Student: The target is a DNA-binding CsgD family transcriptional regulator from Actinomycetes: MVLLLSHDLHVLGQTPETHEYLRVLVPPGQGRPPIQASAYNVAVQLLAREDGVDPHPPYARVHLSDGLWLTLRAARMGSARPSERNIAVTIEEASPGERVAVFARAFGLGDREAEVLGRLVAGADTREVASRMFLSECTVQDHLKSVFAKTAVHSRRALLARALGT

The starting design is a 64-residue minibinder: MTIKERKEEILEKKNDKELLAKLTPEQRIKFMALLDDLENNSLRGPASEAYAQELIAQIDKILN

Here is the predicted structure of the unmutated complex.
């Protein structure tokens, strides 16, 4: 999904799916500006980075009900002079990797435990995880048991659903 | 309290085990994600400050 801004941050256009998505995500009457405010913020962050005022990357996340997370990023378009180029704000769902990273911090997973979870989310079975991490399958199961305890889930299916927000 | 001071106060809560134990799993995940976004916010202009206030409001809803 893409939102297009002029060099002075006026909305020039958006993809049809971006319009519908923004309308659903930030309904009127919730007492805050539409998702356009988040898009405006990342565009301003891009300008600050270009001016050397702020080193932070021009991205933000929008966290919505039902575990839907979006990542917004701003970048200049084309090869024209930078100050005259339009700004594209891309809007994408959070990756499985981004979700796992936040999940691991939220439940205090250790580095090995987080790596086990990340590989399971990517579709590896226990044997593949053990092979890739140079561990026994027994050791991988011990890590998984610890993850179950820390996250208060009782099955691999429940773990993956919670980690991915499904 | 300034927005900068409020940001610093809120970021210290990521290590508060008693607070985290009171949150549902879904609230805990959202809380940590909002803290990451707040930490990345430089507060270097009106747009950044407005977004930080929005993040803080969402965090306050989780904690209250």
């Amino acid at each position: 999904m893409v939102l297009l801004l002029s060099h002075d941050l006026h909305v020039l256009g958006q993809t049809p799916e971006t319009h519908e998505y923004l309308r659903v995500l930030v309904p009127p009457g919730q007492g805050r500006p539409p998702i356009q405010a988040s898009a405006y913020n990342v565009a301003v962050q891009l300008l600050a980075r270009e001016d050397g005022v702020d080193p932070h990357p021009p991205y933000a996340r929008v966290h919505l009900s039902d575990g839907l997370w979006l990542t917004l990023r701003a970048a200049r378009m084309g090869s024209a002079r930078p100050s005259e180029r339009n700004i594209a704000v891309t809007i994408e769902e959070a990756s499985p990797g981004e979700r796992v990273a936040v999940f691991a911090r939220a439940f205090g997973l250790g580095d090995r435990e987080a790596e086990v979870l990340g590989r399971l989310v990517a579709g590896a079975d226990t044997r593949e995880v053990a092979s890739r991490m140079f561990l026994s399958e027994c050791t991988v199961q011990d890590h998984l048991k610890s993850v179950f305890a820390k996250t208060a889930v009782h099955s691999r299916r429940a773990l993956l659903a919670r980690a991915l927000g499904t | 309290m300034t927005i900068k001071e409020r940001k610093e106060e809120i970021l210290e809560k990521k290590n508060d085990k008693e607070l985290l134990a009171k949150l549902t799993p879904e609230q805990r995940i959202k809380f940590m994600a909002l803290l990451d976004d707040l930490e990345n916010n430089s507060l270097r202009g009106p747009a950044s400050e407005a977004y930080a206030q929005e993040l803080i409001a969402q965090i306050d809803k989780i904690l209250n």

Where do they meet?

Tutor: The binder's third helix lies across the target's Phe103, Ala106 and Phe107 and presents acids to target Arg61 and Arg105. The following loop reaches target Asp54, and the fourth helix sits by the target strand running from Tyr59 to His63. All structures here are models, so every effect on binding is a prediction, not a measurement. Each round edits the template, the best binder so far.

Student: What does P25F do in round one?

Tutor: It is predicted to leave binding about unchanged, so the template stays. Binder Pro25, in the third helix, touches only target Arg162. Phenylalanine also reaches target Phe107, Thr151 and Val153, but covering more surface brings no evident benefit.

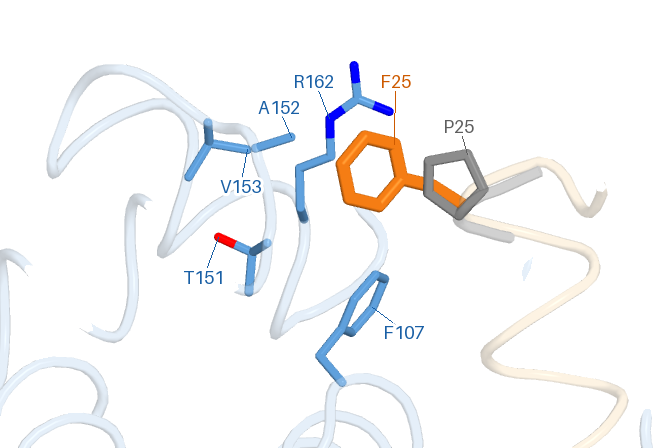
P25F beside target Phe107, Thr151, Val153 and Arg162, with the old side chain gray, the new one orange and the target's residues blue. The close-ups each come from a single predicted structure, whose polar contacts are dashed; only those that persist from model to model count as bonds in the text.

Student: How about R28Q, S42V and Y51G together?

Tutor: They are predicted to diminish binding sharply, and no reliable pose emerges. In the template, Arg28 rests on target Ala106 and Phe107, and the loop's Ser42 hydrogen-bonds to target Asp54. Binder Tyr51, in the fourth helix, lies against target Ser38, Asn41 and Ala60 and bonds to the backbone of Arg61. Valine lacks a hydroxyl and glycine has no side chain, so several supports may go at once.

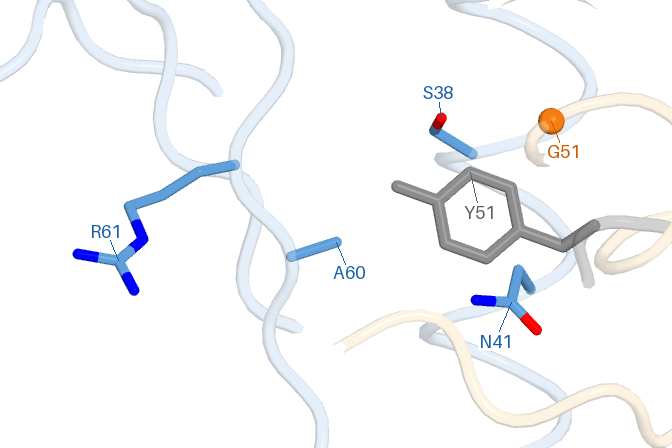
Y51G with target Ser38, Asn41, Ala60 and Arg61.

Student: Round three brings G45S, E54Y and Q58E. What happens?

Tutor: The set is predicted to boost binding greatly and becomes the template. In the loop, Gly45 has no stable contact, whereas serine hydrogen-bonds to target Gln45 and Asp54. In the fourth helix, binder Glu54 only grazes target Arg32, while tyrosine lies against target Pro33 and Val62 and bonds to the backbone of His63. Binder position 58 loses its faint touch on His63. The two new attachments plausibly explain the gain, though the pose also shifts and no edit is isolated.

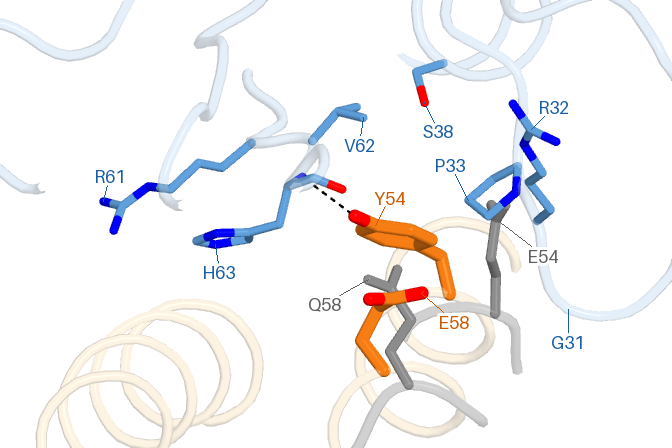
E54Y and Q58E near target Arg32, Pro33, Val62 and His63.

Student: And I29F with N41L and S42E?

Tutor: That combination is computed to be unfavorable. Position 29, in the third helix, gives up target Phe107 and keeps Phe103, its ring adding Trp69, Arg99 and Val102. Binder Leu41 touches target His56 as the asparagine does. Glu42 loses the serine's bond to target Asp54 and merely brushes Pro55. Bringing an acid near an acid may contribute.

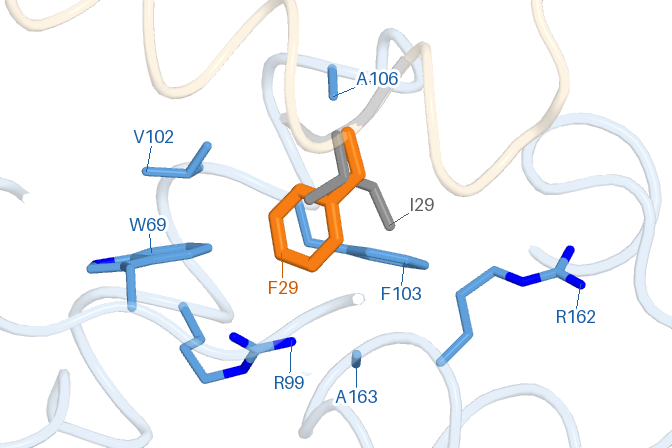
I29F among target Trp69, Arg99, Val102 and Phe103.

Student: What about P25E, D37N and N40Q?

Tutor: A steep drop in binding is predicted, with no dependable pose. All three sit in the third helix. Binder Asp37 forms a salt bridge with target Arg61, which neutral asparagine cannot do, and Glu25 would bring charge to a largely nonpolar patch. Either could matter. Binder Asn40 has little to lose, as it hardly reaches target His56.

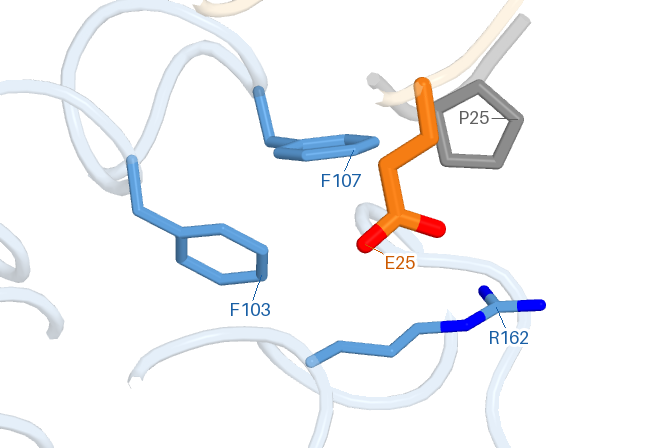
P25E near target Phe103, Phe107 and Arg162.

Student: What does S42L do alone?

Tutor: It is computed to be strongly unfavorable, leaving the pose uncertain. Leucine is bulkier than serine and cannot replace its hydrogen bond to target Asp54. The valine and glutamate variants also fare poorly, which suggests this loop position needs a small hydrogen-bond donor.

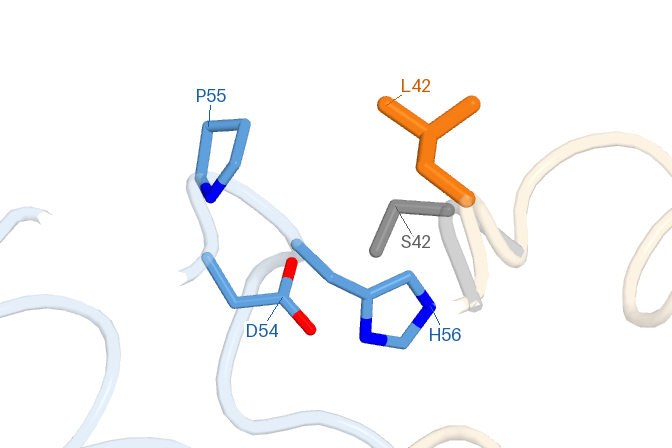
S42L, laid onto the earlier design's pose, beside target Asp54, Pro55 and His56.

Student: And D37R?

Tutor: This edit is predicted to diminish binding severely, and the binder finds no convincing placement. It puts a long, positive side chain where an acid pairs with target Arg61. Repulsion and crowding are both plausible, and the earlier asparagine variant also fits a need for negative charge.

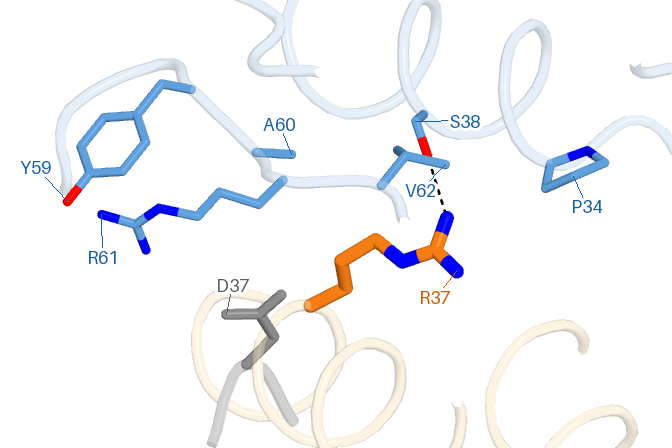
D37R beside target Tyr59, Ala60, Arg61 and Val62.

Student: Round eight combines A33G, D36G and E58K. How does it fare?

Tutor: It is computed to be highly unfavorable, without a trustworthy pose. In the template, Ala33 touches target Val102 and Asp36 forms a salt bridge with target Arg105. Glycines remove both side chains and may loosen the third helix. Binder Glu58 has no lasting contact, so the part played by its charge reversal is unclear.

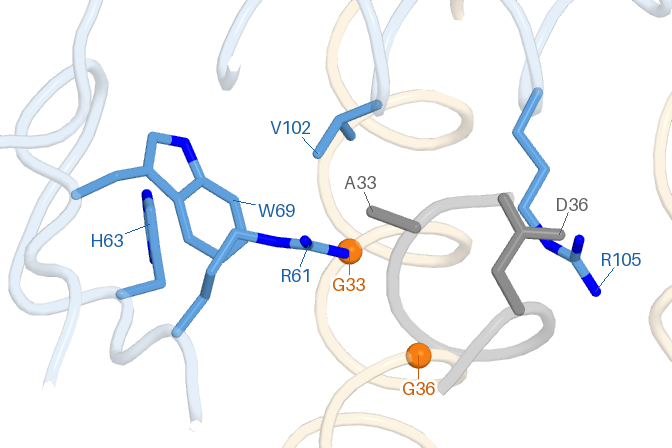
A33G and D36G with target Arg61, Val102 and Arg105.

Student: What comes of P25V, S45T and Y51W?

Tutor: Their predicted effect on binding is roughly neutral, and the template stays. Binder Val25 adds target Phe107 to the Arg162 contact. Thr45 loses the serine's hydrogen bonds and only skims target Ala48 and Val53. Trp51 gives up the bond to target Arg61 but spreads over target Pro28, Ala37, Ser38, Asn41 and Ala60. Gains and losses may cancel, and the bonds at binder positions 45 and 51 appear dispensable in this combination.

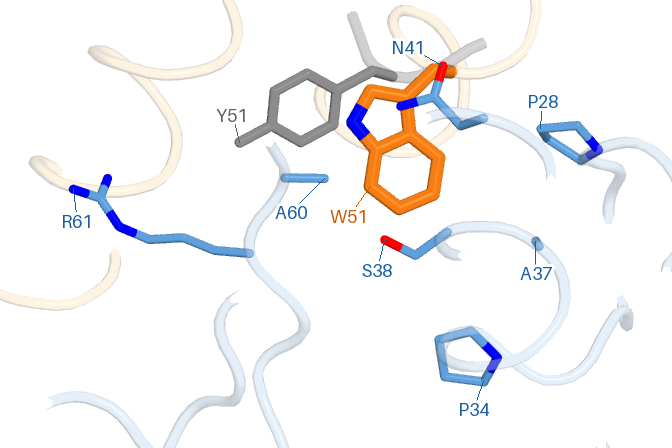
Y51W among target Pro28, Ala37, Ser38, Asn41, Ala60 and Arg61.

Student: What about D36E?

Tutor: It is predicted to boost binding and is carried into the template. Both acids lie against target Arg105 and form a salt bridge with it, so the contacts alone do not explain the gain. Glutamate's extra methylene may ease the pairing, and it generally suits a helix better than aspartate.

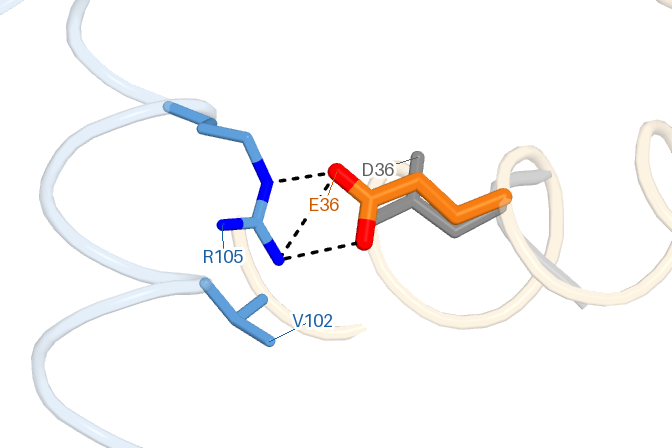
D36E with target Val102 and Arg105.

Student: And A47P?

Tutor: The edit is computed to be very unfavorable. Binder Ala47, early in the fourth helix, nestles against target Val44 and Gln45 and makes a backbone hydrogen bond to target Asn41. Proline, which has no backbone amide hydrogen, keeps none of these contacts. The pose shifts, and binder Ser42 loses its bond to target Asp54. The rigid ring probably fits this close approach poorly.

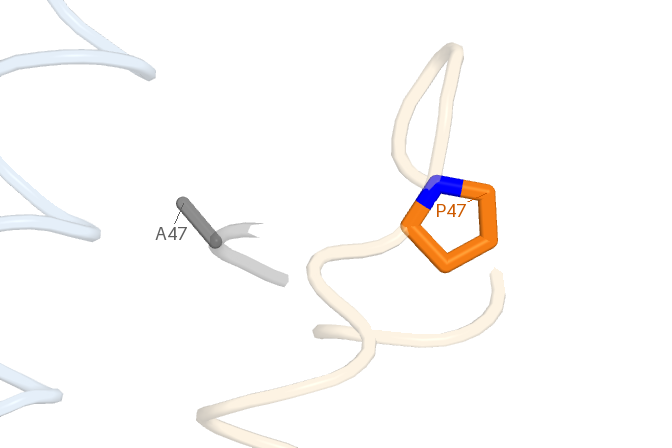
A47P, with the old binder laid onto the new pose and no target residue near enough to be drawn.

Student: Round twelve has R28Y, L34Y and Y51R. What is the result?

Tutor: Together they are predicted to diminish binding. Binder Tyr28 keeps the arginine's contacts with target Ala106 and Phe107. Tyr34, in the third helix, trades leucine's packing on target His63 for a bond to its backbone and contact with Trp69. Arg51 retains target Ala60 and the bond to Arg61 but loses His56. It also brings positive charge near Arg61, while binder Glu26 comes close to target Asp66. These like charges may hurt, but no single cause stands out.

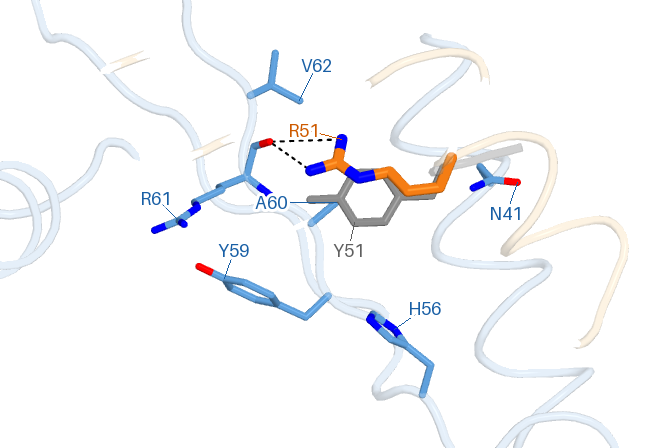
Y51R near target His56, Ala60 and Arg61.

Student: How do K30Y, L34H and N40F fare?

Tutor: This third-helix trio is computed to be unfavorable. Binder Tyr30 touches target His63 as lysine does, and Phe40 stays as marginal to target His56 as asparagine. The clearest change is at binder position 34, where histidine leaves target His63 for Trp69. Losing the leucine's packing may be the cost.

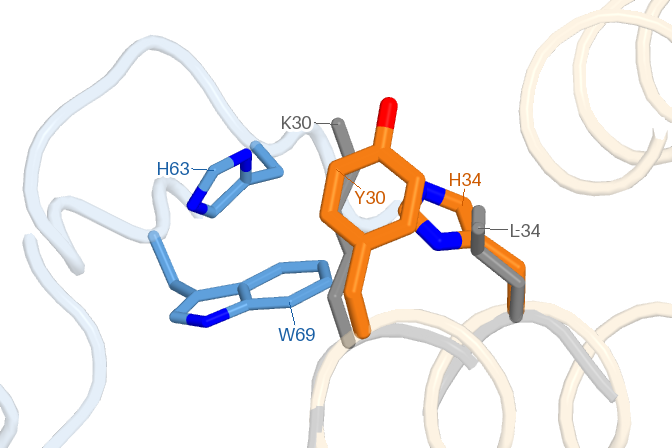
K30Y and L34H with target His63 and Trp69.

Student: What about I3V, P25M and R44I?

Tutor: They are predicted to boost binding, and all three enter the template. Binder position 3, in the first helix, has no settled contact before or after. Met25 extends from target Arg162 to Phe107, Thr151 and Val153. In the loop, Arg44 lies on target Asp54 and Pro55, whereas isoleucine settles on target Val44 and Gln45. The pose shifts: binder Glu36 gains a salt bridge with target Arg61, Ala33 and Asp37 gain hydrogen bonds to it, and Ser45 loses its bonds to target Asp54. Nonpolar packing may help, but phenylalanine at 25 reaches the same residues without a gain, so methionine cannot simply take the credit.

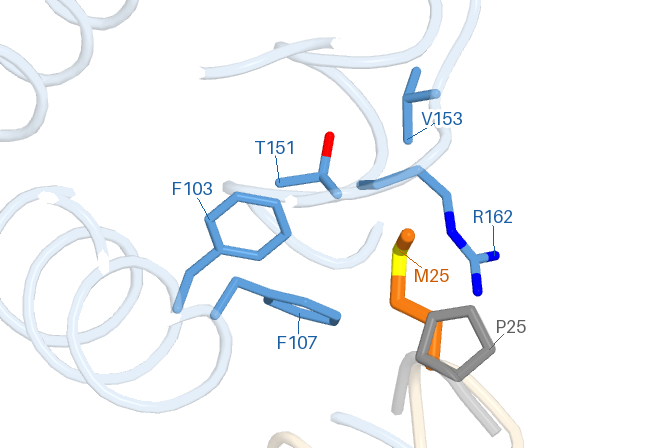
P25M among target Phe107, Thr151, Val153 and Arg162.

Student: What does A47L do?

Tutor: It is predicted to diminish binding greatly. Binder Ala47 now rests on target Tyr40, and leucine adds target Val44. Yet binder Tyr54 loses target Val62 and His63, and binder Asn40 loses its bond to target His56. The larger side chain may wedge the fourth helix away. As with proline, this spot seems to tolerate little beyond alanine.

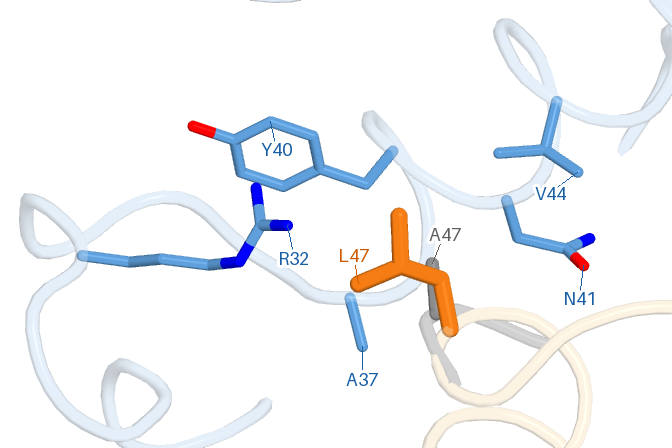
A47L beside target Tyr40, Asn41 and Val44.

Student: And L34Q?

Tutor: It is computed to be unfavorable. Glutamine still touches target His63, although binder Ile29 slips from target Phe107 and picks up Trp69. A polar amide may cover the histidine ring less well than leucine, in keeping with the tyrosine and histidine variants.

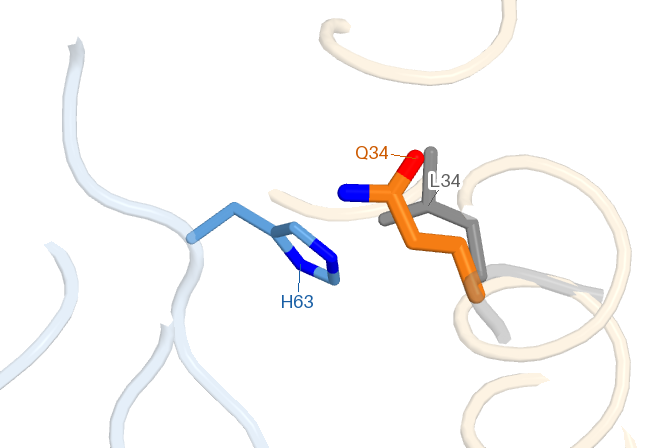
L34Q beside target His63.

Student: Which design is best overall?

Tutor: The template from round fourteen, carrying I3V, P25M, D36E, R44I, G45S, E54Y and Q58E. Its modeled interface is confident, and it is predicted to bind far better than the start.

Its sequence is: MTVKERKEEILEKKNDKELLAKLTMEQRIKFMALLEDLENNSLISPASEAYAQYLIAEIDKILN

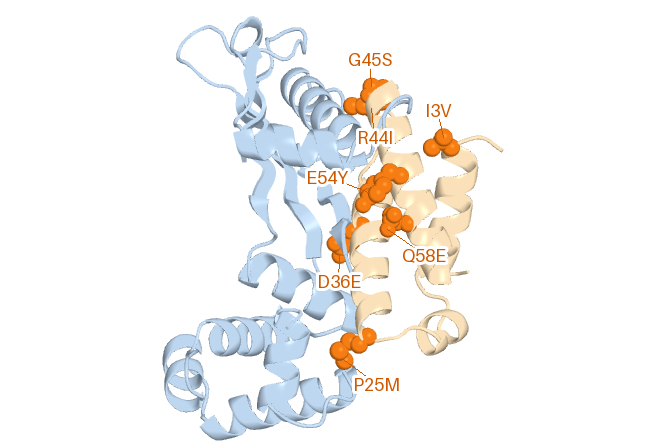
The final complex, with the target pale blue, the binder pale orange and side chains that differ from the start as orange spheres.

Student: So what does this target want from a binder?

Tutor: The predictions favor acids at binder positions 36 and 37, facing target Arg105 and Arg61, with glutamate preferred at 36. They favor serine at 42 for target Asp54, a small alanine at 47, and leucine at 34 against target His63. With less certainty, since the evidence comes from combined edits, they favor nonpolar side chains at 25 and 29 by target Phe107, isoleucine at 44, an aromatic ring at 51, and tyrosine at 54 by target Val62 and His63. They disfavor positive charge at 37, bulk at 42, proline or leucine at 47, glutamine at 34, and probably glycines in the third helix. Extra contacts alone are no sign of better predicted binding, especially when existing ones are displaced.